# Designing a minibinder around a helix-end glutamine of a bacterial HIT protein

A glutamine sits at the end of a helix in this bacterial HIT domain-containing protein, offering an amide for hydrogen bonds and a short carbon chain to pack against. It is part of the site engaged by the 69-residue minibinder followed here. All structures and outcomes below were computed, and none was measured in an experiment.

Target: MHRKRDRVEANCIAPRSADREEGCIFCVINPDELVEEKELCYARTDRYPVTRGHTLVIPKRHVASYFDLHEPEVNAIHKMLSMTKKNLVEQDKTVTGFNVGVNVGKDAGQSIFHVHVHLIPRRKGDMENPQGGVRGVIPSKRTY

Starting binder: NELKRILKRMPRNYARNALEALEFRLKQGPSKKELKKFKKFLKRQAKKFKKFRKRYAKYYRKYYGKRNQ

Predicted starting complex, target first:
């Protein structure tokens, strides 16, 4: 049983008890980039947005792989994605679709080893032939 | 005016995205009803960020106090 004092102090520093990595930009919330914050995850704007409103949903715990998320974290991320989607559509009526994706591992293009789920708003005409969606991770295989 | 003041109460990148959406909406000639709904949405978001800033300031002072240099 952990001592009560360690858990009480963590209520004020919950992010620390969630495993932080020094130098990891996703372990810290930049107030200028914040979209939404909840107990287990937060949402921020992407610094290099694919489309206007491109948002990252990020667990507070430093964990590299989406498949190492705990079930409560998966639920929290889904709720955050749903809330963020709803707010994006309310904010911007030109949004008519979304791509949701996560890169797991270097060979899939993960460059920061802290889970970040992409929510990418899509609009009519933002790409000439959008068919295939996430199949475009290998561009020659996008369409069929 | 009032919308710009509301936007200033939001995180900078969020406010920029909201301003761009507003500018596009204005070019489409929105009804007074549509603008009222958008303003209400922005007020709701500004209230949310105010609560977050208060919580974040408390955590930041307690957790990152004199260590953010």

The binder's second and third helices initially covered that glutamine, Gln91, and reached across to a target strand carrying Val35, Glu36 and Glu37. Every substitution was made in the binder, and each mutant was compared with the template, meaning the best design so far.

## Mutant 1

Tyr14His/Arg25Thr/Phe41Met/Phe49Leu weakened predicted binding. Tyr14 and Phe49 had rested on target Val35, Phe41 had covered target Asn87, Glu90 and Gln91, and Arg25 had hydrogen-bonded to the Gln91 backbone. The mutant could not be placed reliably, so the cost of losing large rings could not be separated from that of shortening Arg25.

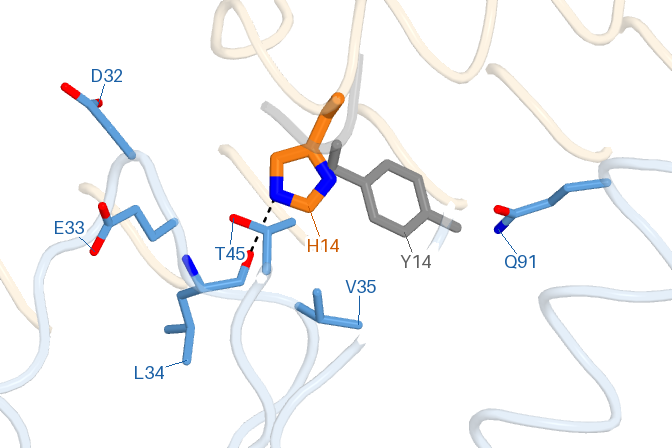
Tyr14His near target Val35 and Thr45, with the old side chain gray, the new one orange and target residues blue. Here and below, any dashes link polar atoms that lie close in one sampled model; the discussion ignores those that don't recur across predictions.

## Mutant 2

Per the model, binding after Arg25Leu/Phe41Glu moved downward. Its binding geometry was uncertain. Leucine cannot donate arginine's side-chain hydrogen bond, and glutamate would replace a ring packed on target Glu90 with a like charge. Either could have hurt.

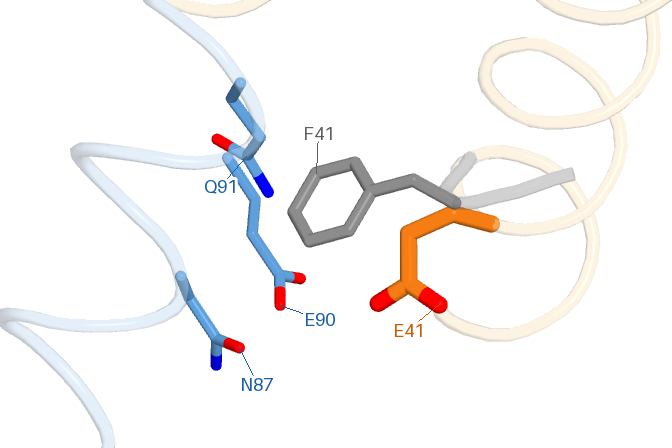
Phe41Glu beside target Asn87, Glu90 and Gln91.

## Mutant 3

Predicted binding after Arg25Ala/Phe38Asn was reduced, tentatively. Both original residues had touched target Gln91, Arg25 by a hydrogen bond and Phe38 by packing. No dependable structure emerged, but the smaller replacements may have left that glutamine less enclosed.

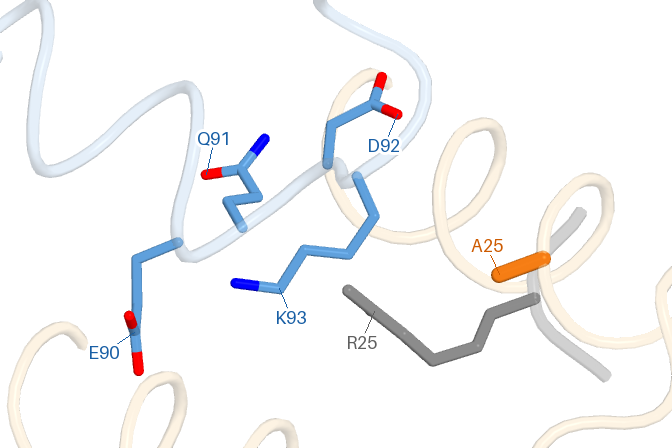
Arg25Ala near target Glu90 through Lys93.

## Mutant 4

My read on Arg12Lys/Glu20Asp/Arg25Val/Arg44Ser was a probable loss in predicted affinity. Arg12 and Arg44 had formed salt bridges with target Asp32 and Glu90 respectively, while Glu20 lay against target Arg52. Every replacement, including Val25, had less reach, though without a trustworthy model of the complex none could be singled out.

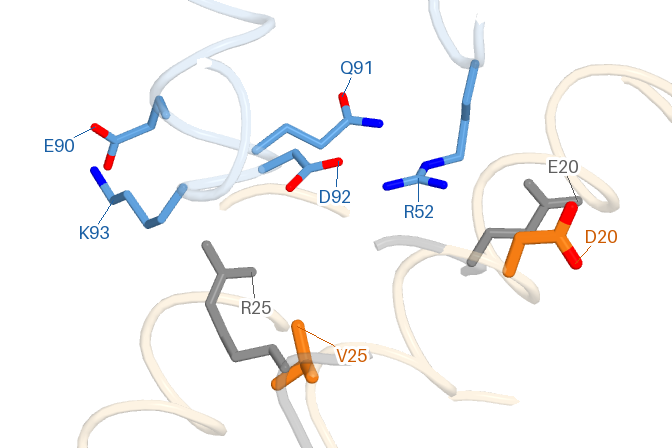
Arg25Val and Glu20Asp with target Arg52 and Glu90 through Lys93.

## Mutant 5

With Arg44Leu/Phe52Leu, the binder appeared in the model to bind less tightly. Leucine could not keep Arg44's salt bridge to target Glu90, and it offered less surface than Phe52 had laid on target Leu34 and Glu37. The new arrangement was unresolved, and the starting design remained the template.

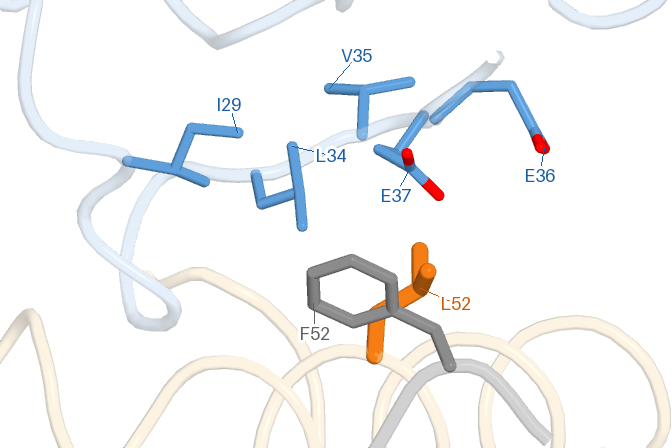
Phe52Leu beside target Leu34 through Glu37.

## Mutant 6

With Tyr14Phe/Ala18Thr, predicted binding came out much stronger than for the template. Position 14 traded its contact with target Val35 for packing and a backbone hydrogen bond at Gln91. Thr18 hydrogen-bonded to the same glutamine, which alanine had only packed against, and its small hydroxyl-bearing side chain plausibly suited that amide.

Binder Asn17 also gained contact with target Arg52, while Ala21 and Arg25 lost their contacts with Gln91. Neither substitution was tested alone, and both were carried forward.

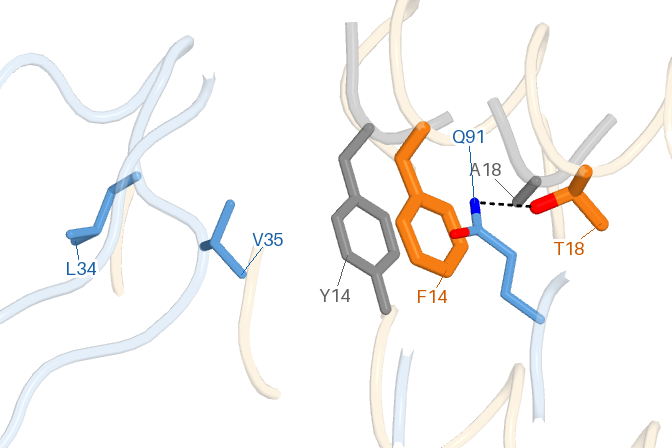
Tyr14Phe and Ala18Thr with target Leu34, Val35 and Gln91.

## Mutant 7

Asn13Tyr/Ala21Gly strengthened predicted binding. Asn13 had packed on target Thr45, whereas the longer tyrosine spanned both Thr45 and Val35 and hydrogen-bonded to the Leu34 backbone. A ring with a polar tip seemed a good match for this mixed surface.

Gly21 only grazed target Asp92, where alanine had packed. The binder also shifted, and Arg25 regained its bond to the Gln91 backbone. This mutant became the template.

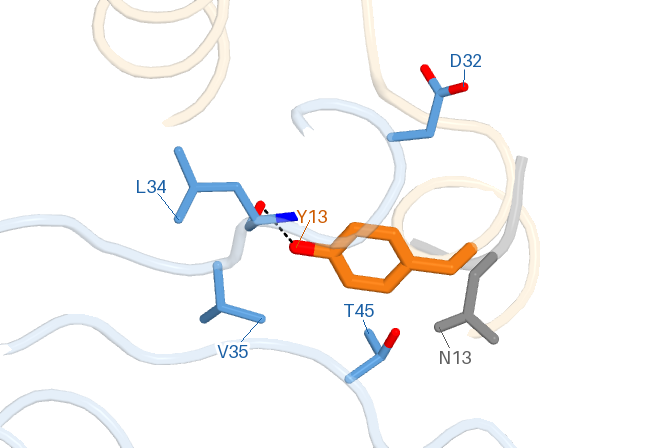
Asn13Tyr among target Asp32, Leu34, Val35 and Thr45.

## Mutant 8

Per the model, binding after Phe14Ile/Phe41Tyr/Phe49Ile/Tyr64His moved sharply downward. Phe14 and Phe41 had both packed on target Gln91, while Phe49 and Tyr64 had only skimmed the target. Disturbing the rings around the glutamine was a plausible cause, but the predicted placement was too uncertain to tell.

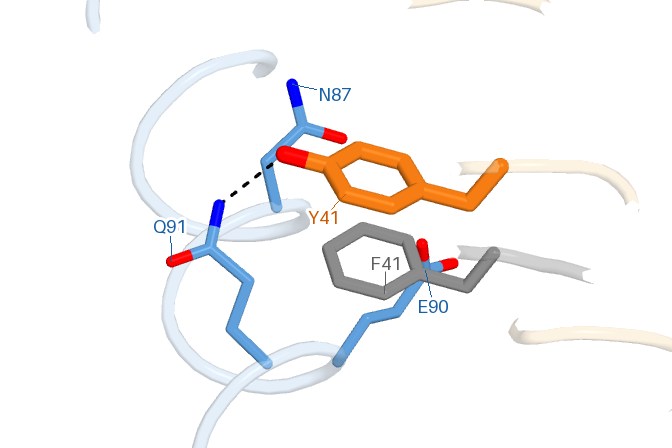
Phe41Tyr beside target Asn87, Glu90 and Gln91.

## Mutant 9

Predicted binding after Phe14Tyr/Thr18Ser was unchanged, tentatively. Tyr14 kept the packing and backbone hydrogen bond at target Gln91, Ser18 kept threonine's bond, and binder Phe38 gained contact there. A ring at 14 and a hydroxyl at 18 apparently sufficed in either form. The template stayed as it was.

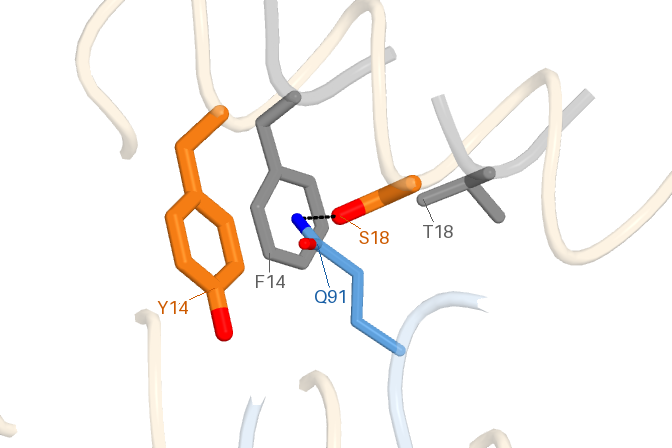
Phe14Tyr and Thr18Ser around target Gln91.

## Mutant 10

My read on Lys48Ser/Phe52Arg was probably a large loss in predicted affinity. Lys48 had hydrogen-bonded to the target's Val35 backbone and formed a salt bridge with Glu36, which serine scarcely reached. Arg52 in the binder took over both interactions but gave up phenylalanine's packing on Leu34 and Glu37. Binder Tyr13 also lost its bond to Leu34. Relocating the positive charge apparently did not make up for those losses.

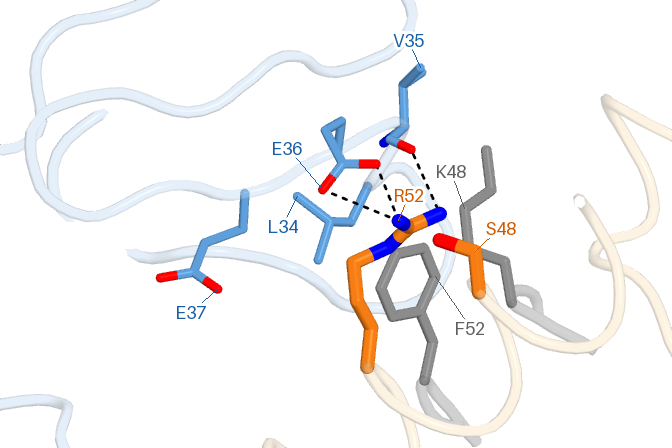
Phe52Arg and Lys48Ser along target Leu34 through Glu37.

## Mutant 11

With Gly21Lys/Arg25Ile/Gln45Lys/Phe52Tyr, the binder appeared in the model to bind far less tightly. Gly21 and Gln45 had lightly touched target Asp92 and Asn87, and Phe52 had lain on the strand. Arg25 had bonded to the backbones of target Glu90 and Gln91, despite the like charge of nearby Lys93. Isoleucine could not make those bonds, though the lack of a credible structure left the cause open.

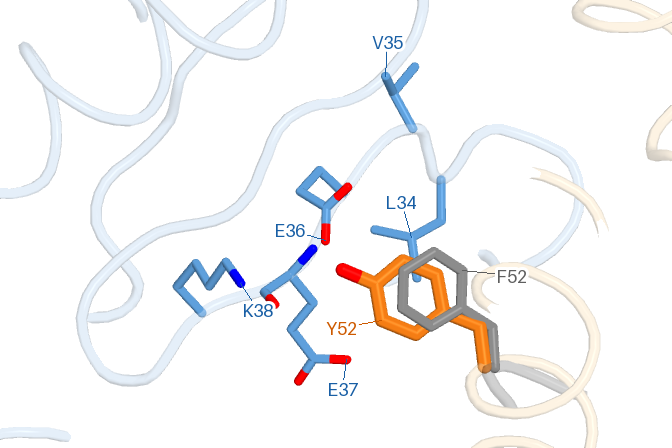
Phe52Tyr, laid onto the earlier design's pose, beside target Leu34 through Lys38.

## Mutant 12

With Phe41Thr/Phe49Val, predicted binding came out far weaker than for the template. The model found no settled placement. Both replacements are small, beta-branched and less comfortable in helices, so they may have cost the binder stability as well as Phe41's coverage of target Asn87, Glu90 and Gln91.

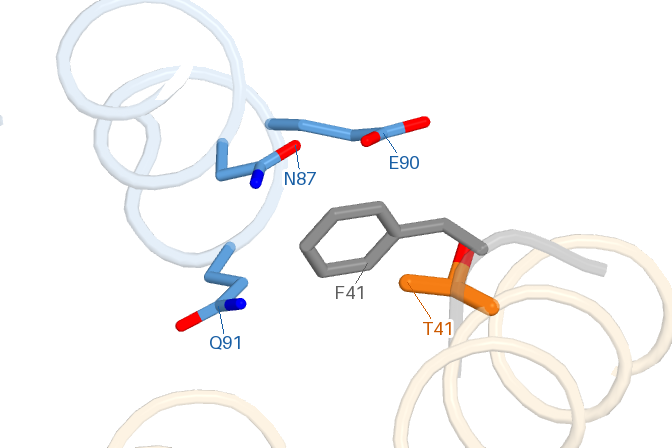
Phe41Thr near target Asn87, Glu90 and Gln91.

## Mutant 13

Arg55Phe/Tyr64Gln greatly weakened predicted binding. Arg55's salt bridge to target Glu37 gave way to a faint contact with Ile13, Gln64 lost tyrosine's light touch on target Val28, and the binder shifted. The missing charge pair seemed the likelier cause, since Tyr64 had made so little contact.

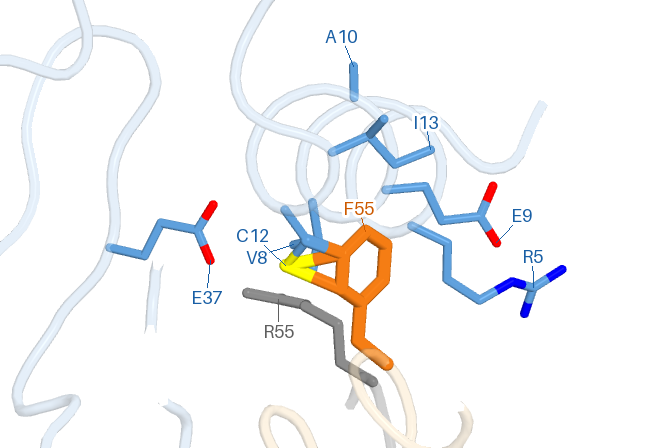
Arg55Phe with target Cys12, Ile13 and Glu37.

## Mutant 14

Per the model, binding after Asn17Trp/Arg25Leu/Phe49His/Arg55Leu moved steeply downward. The leucines could supply neither Arg25's backbone bonds nor Arg55's salt bridge to target Glu37. Tryptophan added bulk where Asn17 had met target Arg52, and histidine put a polar ring near target Leu34 and Val35. With the complex poorly defined, their separate effects were unknown.

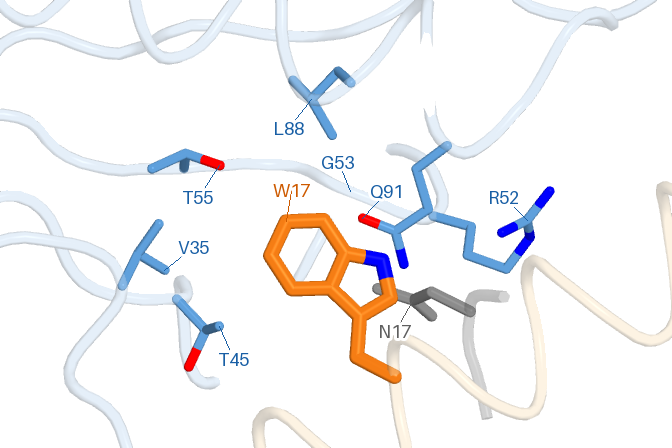
Asn17Trp near target Val35, Thr45, Arg52 and Gln91.

## Mutant 15

Predicted binding after Phe41Trp/Arg55Leu was, tentatively, much reduced. Again no reliable structure was obtained. Tryptophan may have fitted the target helix less well than Phe41, but losing Arg55's salt bridge to target Glu37 could equally explain the result.

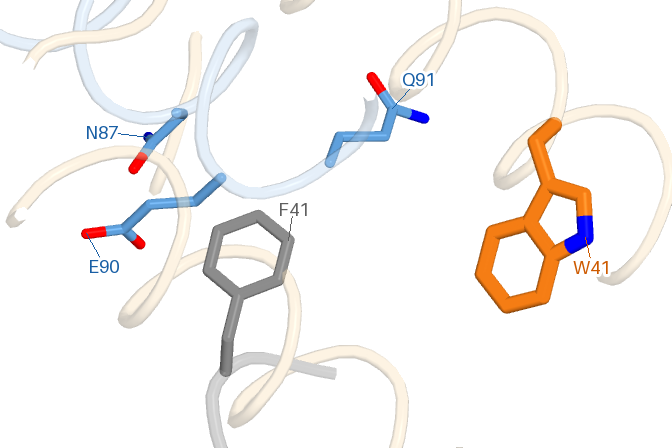
Phe41Trp, laid onto the earlier design's pose, beside target Asn87, Glu90 and Gln91.

## Mutant 16

My read on Thr18Ser/Phe24Tyr/Phe52Tyr/Tyr60Pro was a probable gain in predicted affinity. Tyr52 kept phenylalanine's packing on target Leu34, Glu36 and Glu37 and added hydrogen bonds to Glu36 and the Glu37 backbone. Ser18 still bonded to target Gln91, Tyr24 still rested on target Lys93 and Thr94, and position 60 remained without lasting target contact.

The binder shifted, with Phe38 now packing on target Gln91 and Lys48 on Glu36. The new hydroxyl at 52 was an attractive explanation, though it was not isolated and had not rescued mutant 11. All four substitutions entered the template.

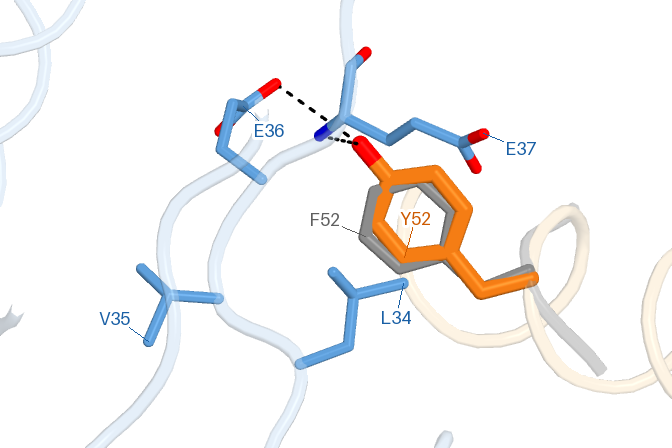
Phe52Tyr against target Leu34 through Glu37.

## Mutant 17

With Tyr52Phe/Arg61Lys, the binder appeared in the model to bind much less tightly, and its position became uncertain. Phenylalanine lacks the hydroxyl that Tyr52 had offered the target strand, while Arg61 had made no persistent target contact. That pointed toward position 52, although earlier templates had managed with Phe52, so the contacts did not fully explain so large a drop.

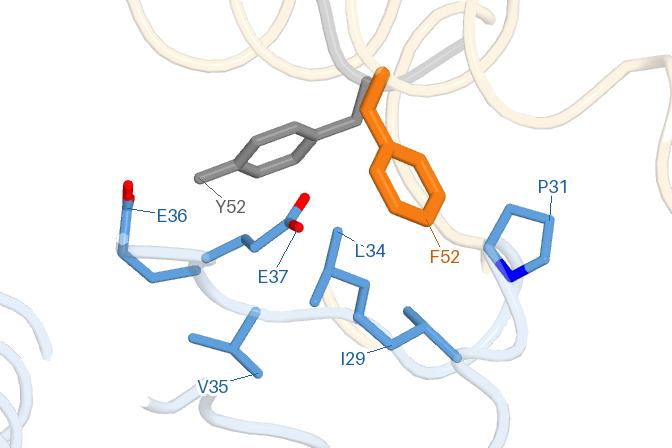
Tyr52Phe with target Ile29, Pro31 and Leu34 through Glu37.

## What this target wants from a binder

Mutant 16 was the best design overall, with a confidently modelled interface and far stronger predicted binding than the start. It carried Asn13Tyr/Tyr14Phe/Ala18Ser/Ala21Gly/Phe24Tyr/Phe52Tyr/Tyr60Pro.

Final binder: NELKRILKRMPRYFARNSLEGLEYRLKQGPSKKELKKFKKFLKRQAKKFKKYRKRYAKYPRKYYGKRNQ

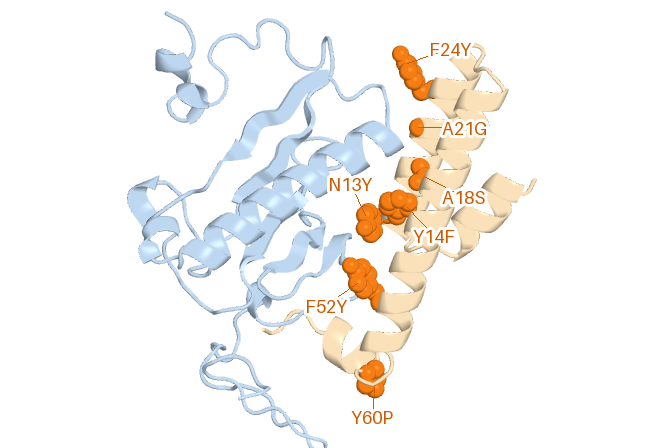
The whole final complex, with the target pale blue, the binder pale orange and side chains that differ from the start as orange spheres.

Around target Gln91, the predictions favored aromatic packing combined with hydrogen bonds: Phe or Tyr at binder position 14, Ser or Thr at 18, Phe at 38 and 41, and Arg25 reaching the target backbone. Nearby, binder Asn17 and Glu20 met target Arg52, and a ring at 24 covered Lys93 and Thr94.

Along the target's acidic strand, they favored tyrosines and long positive side chains. Tyr13 and Tyr52 each packed and hydrogen-bonded, Tyr56 reached target Ile29, Pro31 and Glu37, and Lys48 and Arg55 paired with Glu36 and Glu37 respectively.

The predictions argued against replacing Arg25, Phe41, Phe49 or Arg55, and against trading Lys48 and the ring at 52 for a relocated charge. Every mutant that did so fared worse, although each carried other substitutions, so these cautions are firmer for the combinations than for any single residue.